Designing a minibinder against a cupredoxin domain-containing protein

The target is a cupredoxin domain-containing protein from Motiliproteus.

Target sequence: MGVKAGLTGLVLGLNLAVTGPVYAEAGHDDPTITWMPANIDWKKAETISILLEDNLFTPDDVVLTAGKPYKLVLTNVSDRHEHDLVDLAFFHSVVFQKLIIGGVEIDTPHAHSLLLEPNTSANLYLVPVKTGEYEVYCSVEGHRDDGMEGFFTIEAAE

Starting binder: SPALEEQQAVVKSLRRALESLPPPESEEEAGRPKVRLRIGIPGDLSEEDREAVEEDLREFADNPRFRVEYEKAR

Predicted starting complex, target first:
């Protein structure tokens, strides 16, 4: 899975499969390396806004297309509670260009979870790279049991 | 290794972000986090490389306005 992204040239596609590490295993669960696909046009990024409320995500069902750039805007609208967004499998299914949290830009390709203080927002610039259905939730004690969960579905590109 | 290089780039980005953090404009703002983020350390680093990365990340653990926590990947 740690193969380099974005090679669309005919001569390179087959070579990349050979030079990947190998291999290695059919297990595609290496969470440590996923590369940004090449030639991403961020001017075409779709914006999706998600509210974190006491105690739910709105919307709680989001569909993304693999290979397409997105700007996810997460806003904690609670005056009282911190909320987070958690699911390691989801976070490993996307590659981040950057995160902007409270106005501060962090250029990291990977994250594991994001915690928002009351009345705080974050902008996540990402490209989904692994298709699947991912259940996400808030891990603050009691919030998931209250229904603070949702689904991200990453579909193959047409 | 590519995993070490990627993590070193992440640390560099975090330092730049911390350096760009403006001073608080009020006592209320000073008591409020600007950044709270959890990141992972690549699981395929050697023990020596992982320790070096963890040491680099400690500078972000105690800042009341810029707190980045890390988790060991499995």
């Amino acid at each position: 899975m740690g193969v380099k992204a974005g090679l669309t040239g005919l001569v390179l596609g087959l070579n990349l499969a050979v030079t990947g590490p190998v291999y290695a295993e059919a297990g595609h669960d290496d969470p440590t390396i996923t590369w940004m696909p090449a030639n991403i046009d961020w001017k075409k990024a779709e914006t999706i806004s998600i509210l974190l409320e006491d105690n739910l995500f709105t919307p709680d069902d989001v569909v993304l297309t693999a290979g397409k750039p997105y700007k996810l805007v997460l806003t904690n609208v609670s005056d009282r509670h911190e909320h987070d967004l958690v699911d390691l499998a989801f976070f490993h299914s996307v590659v981040f260009q950057k995160l902007i949290i409270g106005g501060v830009e962090i250029d990291t390709p990977h994250a594991h979870s994001l915690l928002l203080e009351p009345n705080t927002s974050a902008n996540l610039y990402l490209v989904p790279v692994k298709t699947g259905e991912y259940e996400v939730y808030c891990s603050v004690e009691g919030h998931r049991d209250d229904g603070m969960e949702g689904f991200f579905t990453i579909e193959a590109a047409e | 290794s590519p995993a070490l290089e990627e993590q070193q780039a992440v640390v560099k980005s975090l330092r730049r972000a911390l350096e760009s953090l403006p001073p608080p404009e009020s006592e209320e703002e000073a008591g409020r986090p600007k950044v709270r983020l959890r990141i992972g350390i690549p699981g395929d680093l050697s023990e020596e490389d992982r320790e070096a990365v963890e040491e680099d990340l400690r500078e972000f653990a105690d800042n009341p306005r810029f707190r980045v926590e890390y988790e060991k990947a499995r």

Every structure and binding outcome here comes from computation, not measurement.

1. Q: Do Val35Leu, Arg36Lys and Leu37Ile leave the binder binding better or worse than the template, our best design so far and for now the starting one? A: Worse, by prediction. In the template's first strand, Val35 rests on the target's Val104, Arg36 forms salt bridges with its Glu82 and Glu117, and Leu37 nestles against its Leu99, Ile101 and Ile106. The variant cannot be placed reliably, suggesting that shape matters here even when chemistry is conserved.

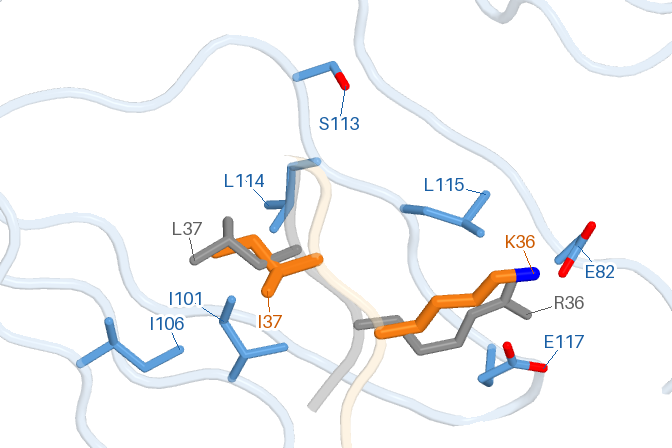
Arg36Lys and Leu37Ile near the target's Glu82, Ile101, Ile106 and Glu117, with old side chains gray, new ones orange and target residues blue. Each close-up shows one of several predicted models, with close polar atoms joined by dashes; the text goes by what most predictions agree on, which may be fewer bonds.

2. Q: Is the Leu14Glu, Val35Ile, Ala73Val variant worth synthesizing for tighter binding? A: No, it is predicted to bind far worse. Leu14, in the first helix, grazes the target's Ile106, Val35 meets its Val104, and Ala73 has no lasting contact. No dependable pose emerges. A charge beside a hydrophobic patch is a plausible culprit, though the changes are not tested separately.

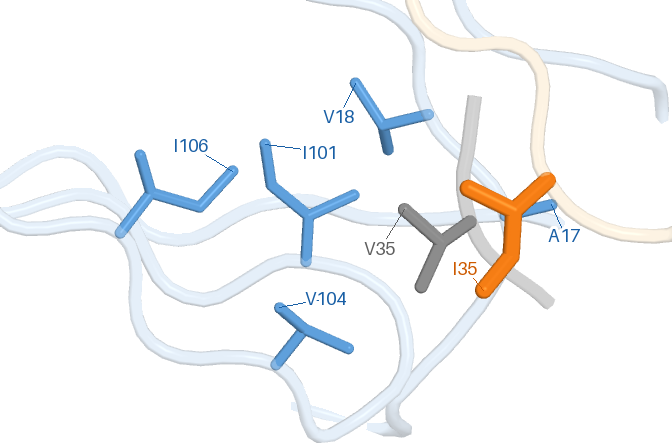
Val35Ile with the target's Ile101, Val104 and Ile106.

3. Q: After Pro33Leu, Leu37Gln and Glu71Val, does the binder bind more or less avidly? A: Much less avidly, the prediction says, and its position becomes uncertain. Pro33 and Glu71 only brush the target's Glu117 and His112, respectively, whereas Leu37 sits against three hydrophobic target side chains. Glutamine's polar amide would probably find few hydrogen-bond partners there.

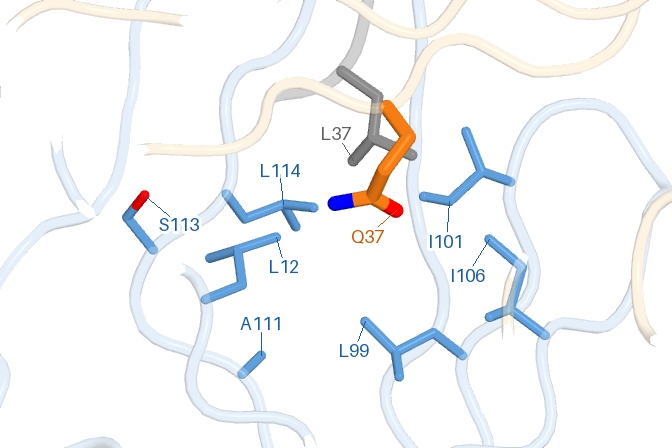
Leu37Gln with the target's Leu99, Ile101 and Ile106.

4. Q: Do Glu6Pro and Val10Ala reduce the binder's hold on the target? A: Yes, the predicted hold is greatly reduced. In the first helix, Glu6 leans on the target's Pro109 and hydrogen-bonds to its His110, while Val10 skims its Thr108 and Pro109. The variant has no credible placement. Proline cannot make that side-chain bond and may distort the helix, and alanine offers less surface.

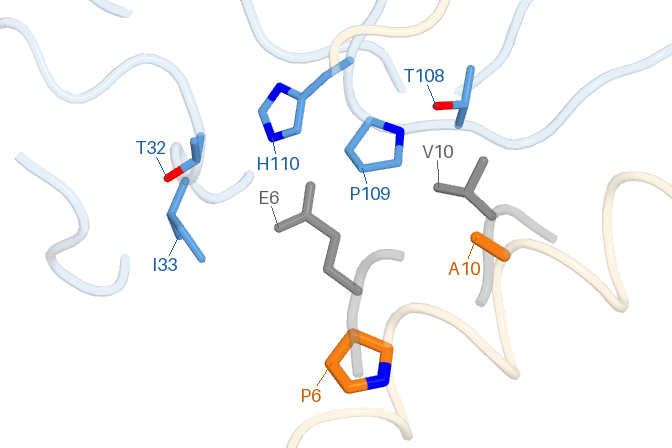
Glu6Pro and Val10Ala, overlaid on the template's pose, near the target's Thr108, Pro109 and His110.

5. Q: Do Ala3Gly and Ile39Tyr leave binding intact? A: No, they impair predicted binding and leave the pose unresolved. Ala3 has no regular target partner, and Ile39, on the first strand, lightly touches the target's His110 and His112. Such sparse contacts explain little, although glycine could loosen the helix and tyrosine could crowd the strand.

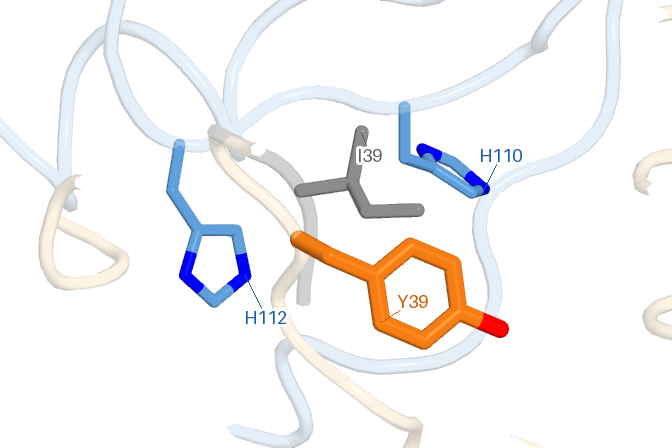
Ile39Tyr, overlaid on the template's pose, beside the target's His110 and His112.

6. Q: Would the Lys34Met, Arg38Tyr, Gly43Tyr variant bind better or worse than the template? A: Worse, as modelled, with no trustworthy pose. Lys34 hydrogen-bonds to the backbone of the target's Gly102, which methionine's side chain cannot do. Arg38 pairs backbone to backbone with the target's His112 and Ser113 and makes a further hydrogen bond to Ser113, so a bulky ring might disturb this pairing. Gly43, in a loop, has no stable contact.

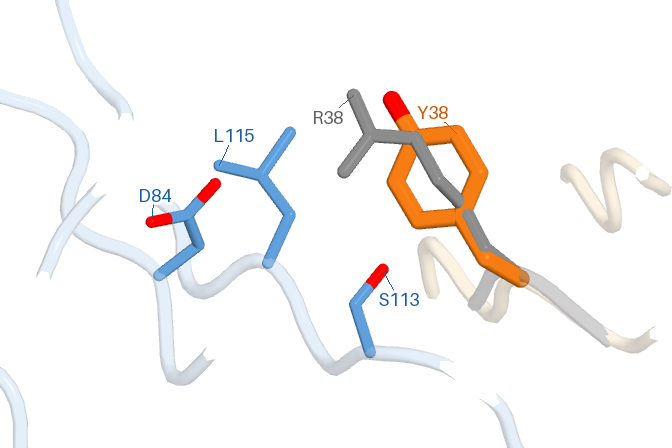
Arg38Tyr, overlaid on the template's pose, near the target's Asp84, Ser113 and Leu115.

7. Q: Do Gly31Asn and Lys72Glu leave the binder binding better or worse? A: Better, by prediction. Neither position 31, in the second helix, nor position 72, in the second strand, keeps contact with the target before or after. The pose shifts, so the benefit may be indirect, but these residues' contacts do not explain it. Both changes enter the template.

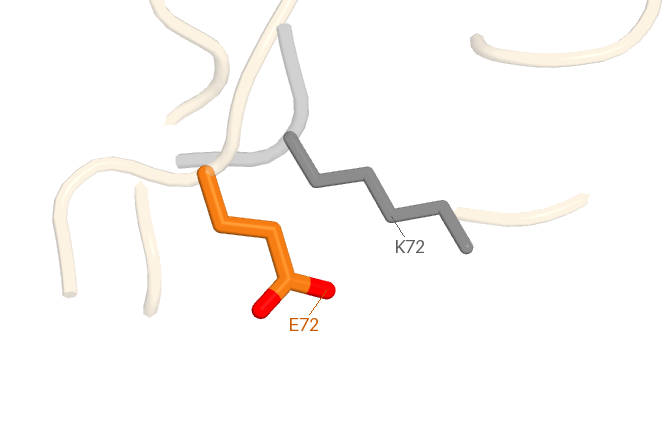
Lys72Glu, with no target residue near enough to draw.

8. Q: If tighter binding is the goal, is the Arg32Glu, Asp49Glu variant worth making? A: No, its computed binding is far worse, and its placement is unclear. Neither Arg32, in a loop, nor Asp49, in the third helix, holds a persistent target contact. Position 32 does lie near the target's Glu117, so reversing its charge might cause repulsion.

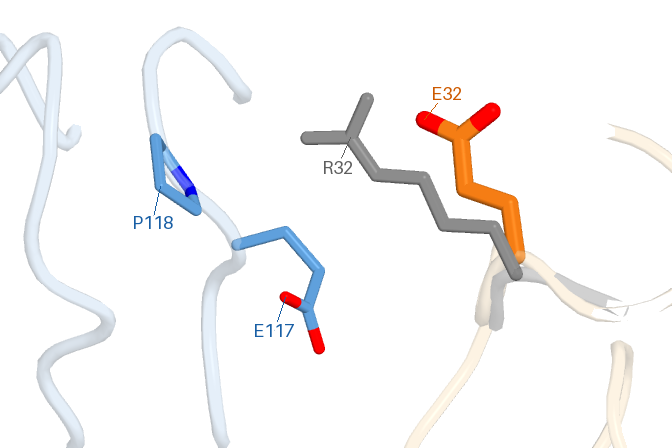
Arg32Glu near the target's Glu117 and Pro118.

9. Q: With Ala17Glu, Arg32Leu and Leu45Thr, does the binder bind more or less avidly? A: Far less avidly, the modelling suggests. Ala17, in the first helix, fits against the target's Val104, while loop residues Arg32 and Leu45 have no consistent partners. No convincing pose is found. Glutamate is probably too large and polar for alanine's niche, though losing Arg32 again could also contribute.

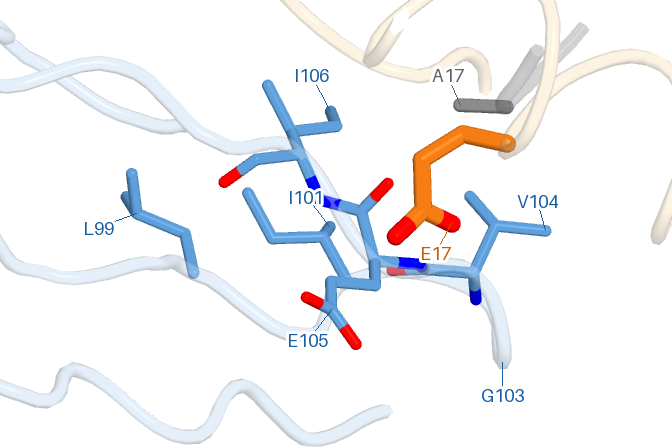
Ala17Glu, overlaid on the template's pose, near the target's Ile101, Val104 and Ile106.

10. Q: Do Ser20Pro and Arg36Lys weaken the binder's hold? A: Yes, the modelled hold is weaker. Ser20 grazes the target's Val104, a touch that Pro20 loses. Arg36 bridges the target's Glu82 and Glu117 and pairs with the backbone of its Leu115. The variant adopts a different pose, in which Lys36 instead bonds backbone to backbone with the target's Asp107. Positive charge alone may not replace arginine's broad, hydrogen-bonding tip, but the proline could also be responsible.

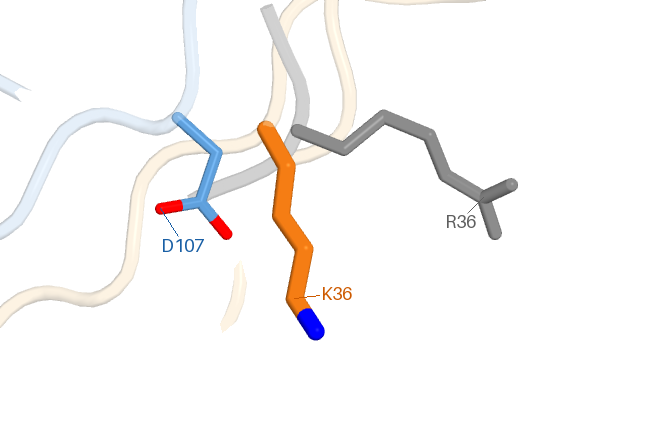
Arg36Lys and the target's Asp107, with the template overlaid on the variant's pose.

11. Q: Is binding left intact by Ala3Lys, Gln7Ile and Ser13Lys? A: No, it is predicted to suffer badly. Of these first-helix residues, only Ser13 engages the target, lying against Asp107 and hydrogen-bonding to its backbone. Lysine might seem a natural partner for aspartate, yet the variant finds no reliable pose. Perhaps this spot needs a short side chain.

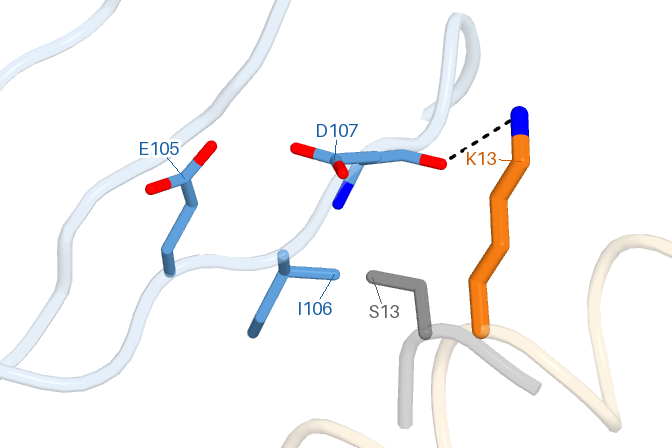
Ser13Lys beside the target's Glu105, Ile106 and Asp107.

12. Q: Would the Glu5Arg, Gln7Ala, Ala52Glu variant bind better or worse than the template? A: Far better, according to the prediction. None of these helical positions keeps contact with the target, before or after. The pose shifts, however, and contacts appear elsewhere: Arg38 settles against the target's His112, Pro42 meets its His28, and Asp44 hydrogen-bonds to the backbone of its Asp29. The changes may work through the binder's shape or charge distribution. All three join the template.

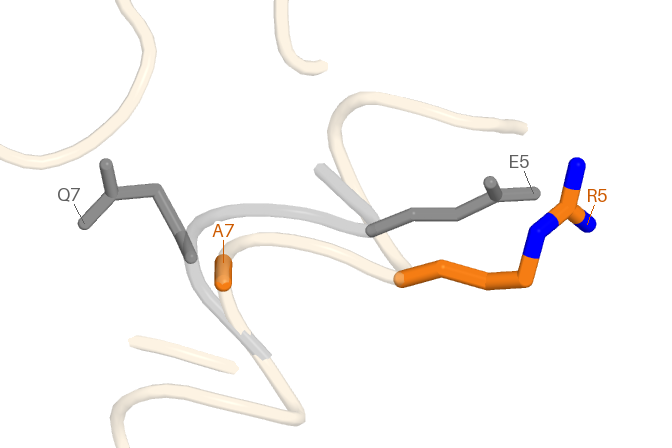
Gln7Ala and Glu5Arg, with no target residue within drawing range.

13. Q: Is the binder better or worse at binding after Leu14Ile and Leu37Asn? A: Much worse, as computed, and it cannot be positioned with confidence. Both leucines press against the target's Ile106, and Leu37 also reaches its Ile101. Asparagine is shorter and polar, while isoleucine branches closer to the backbone, so either could spoil this hydrophobic fit.

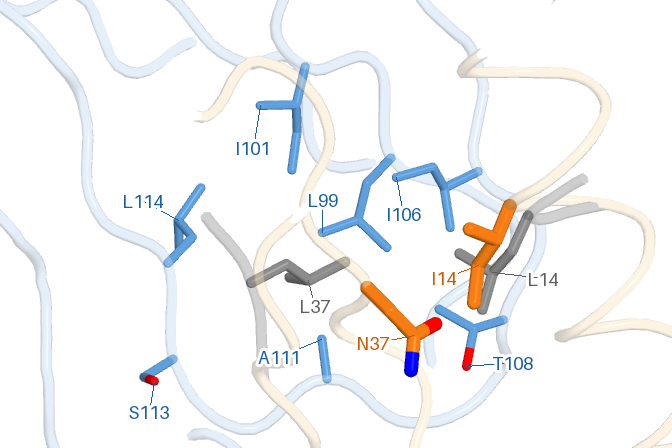
Leu37Asn and Leu14Ile, overlaid on the template's pose, near the target's Leu99, Ile101 and Ile106.

14. Q: Is the Glu6Ile, Arg16Leu, Lys34Arg variant worth synthesizing for a tighter grip? A: No, it is expected to bind worse. Glu6 hydrogen-bonds to the target's His28 and touches its Pro109, whereas Ile6 lies against its Trp35. Leu16 loses Arg16's salt bridge to the target's Asp107. Arg34 hydrogen-bonds to the backbone of the target's Gly102, which Lys34 now only brushes. Elsewhere, Pro42 trades the target's His28 for Ile33, and Asp44 loses its bond to the target's Asp29. The lost polar contacts apparently outweigh the gains.

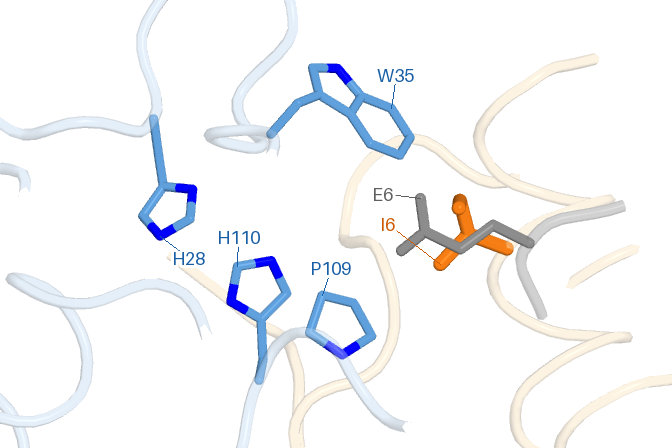
Glu6Ile among the target's His28, Trp35, Pro109 and His110.

15. Q: After Glu71Asp and Ala73Asn, does the binder bind more or less avidly? A: Apparently neither; predicted binding is about the same. Asp71, on the second strand, keeps both the hydrogen bond and the close contact that Glu71 has with the target's His112. Asn73 gives up Ala73's contact with the target's His110, seemingly at little cost. The template stays unchanged.

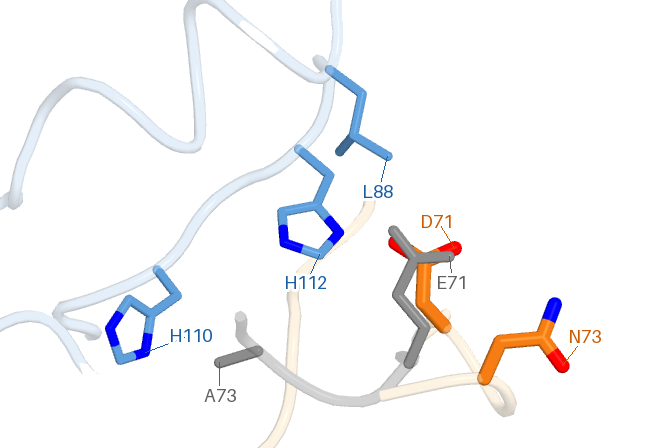
Glu71Asp and Ala73Asn near the target's Leu88, His110 and His112.

16. Q: Do Pro2Ile, Arg36Tyr and Pro42Tyr loosen the binder's hold? A: Yes, the computed hold is far weaker, with no dependable pose. Pro2 rests on the target's Gly27 and Pro42 on its His28, and larger residues may not fit either spot. Uncharged tyrosine also cannot reproduce Arg36's salt bridges to the target's Glu82 and Glu117.

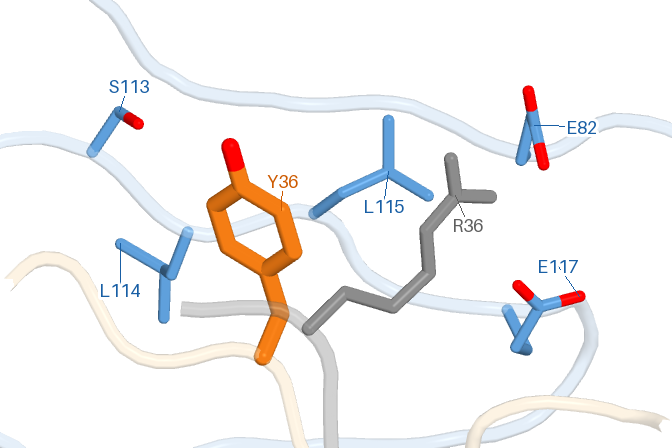
Arg36Tyr, overlaid on the template's pose, near the target's Glu82, Leu115 and Glu117.

17. Q: Do Pro2Gly and Arg16Pro preserve binding? A: No, they severely impair it in the prediction, leaving the placement uncertain. Glycine lacks the ring that Pro2 sets against the target's Gly27. Proline at position 16 cannot keep the salt bridge to the target's Asp107 and probably disrupts the first helix too.

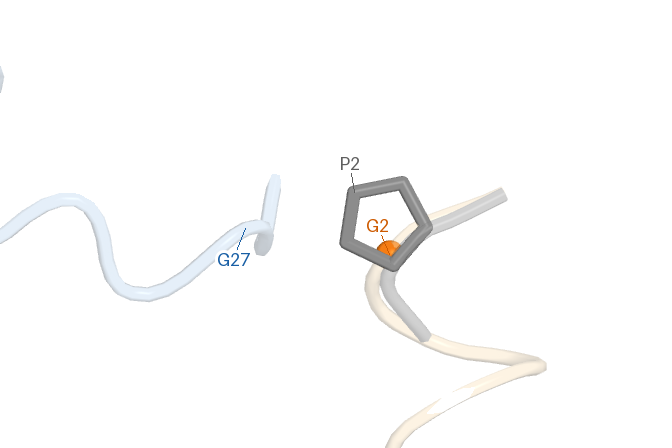
Pro2Gly, overlaid on the template's pose, beside the target's Gly27.

18. Q: Would the Arg36Leu, Ile39Tyr, Phe66Trp variant bind better or worse than the template? A: Far worse, the modelling indicates, and no firm pose results. Leucine removes the charge that Arg36 presents to two target glutamates. Ile39 skims the target's Thr108, His110, Ala111 and His112, and Phe66, on the second strand, lies against its Ile106. Larger rings at these two positions could overfill the space.

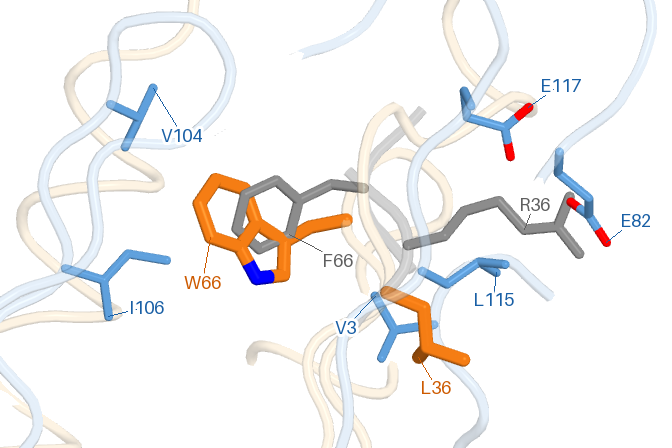
Arg36Leu and Phe66Trp near the target's Glu82, Ile106, Leu115 and Glu117.

The best design overall is variant 12, which carries Glu5Arg, Gln7Ala, Gly31Asn, Ala52Glu and Lys72Glu. Its modelled interface is confident, and it is predicted to bind far better than the starting binder.

Final sequence: SPALREAQAVVKSLRRALESLPPPESEEEANRPKVRLRIGIPGDLSEEDREEVEEDLREFADNPRFRVEYEEAR

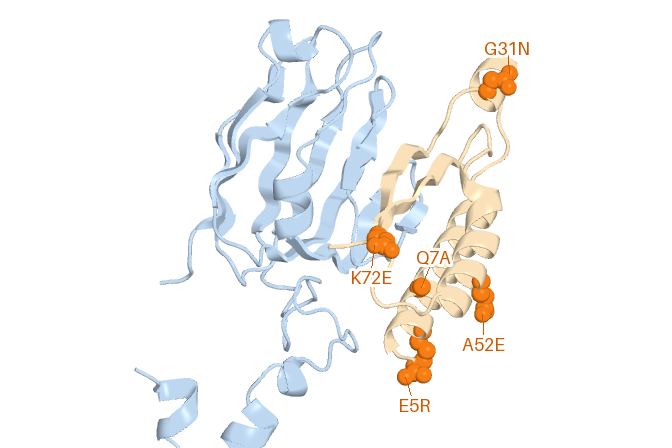
The final complex, with the target pale blue, the binder pale orange and side chains that differ from the start as orange spheres.

What does this target want? The predictions favor a binder strand whose residues 36, 38 and 40 pair with the backbone of the target's Leu115, Ser113, His112 and His110. They favor hydrophobic side chains over the target's Ile101, Val104 and Ile106, supplied by the binder's Leu14, Leu21, Val35, Leu37, Phe66 and small Ala17.

Around that patch, the predictions favor arginines facing acids: the binder's Arg36 with the target's Glu82 and Glu117, Arg32 with Glu117, and Arg16 with Asp107. Short, polar Ser13 suits the target's Asp107 backbone, Glu6 and Asp44 hydrogen-bond to its His28, and either acid at binder position 71 suits its His112.

The predictions argue against polar residues on the hydrophobic patch, replacing those arginines, new prolines in the first helix and bulkier rings on the strands. Because changes always come in groups, each single-residue preference remains an inference. Both predicted gains keep the contacting residues and alter positions with no steady target contact, although that alone does not guarantee improvement.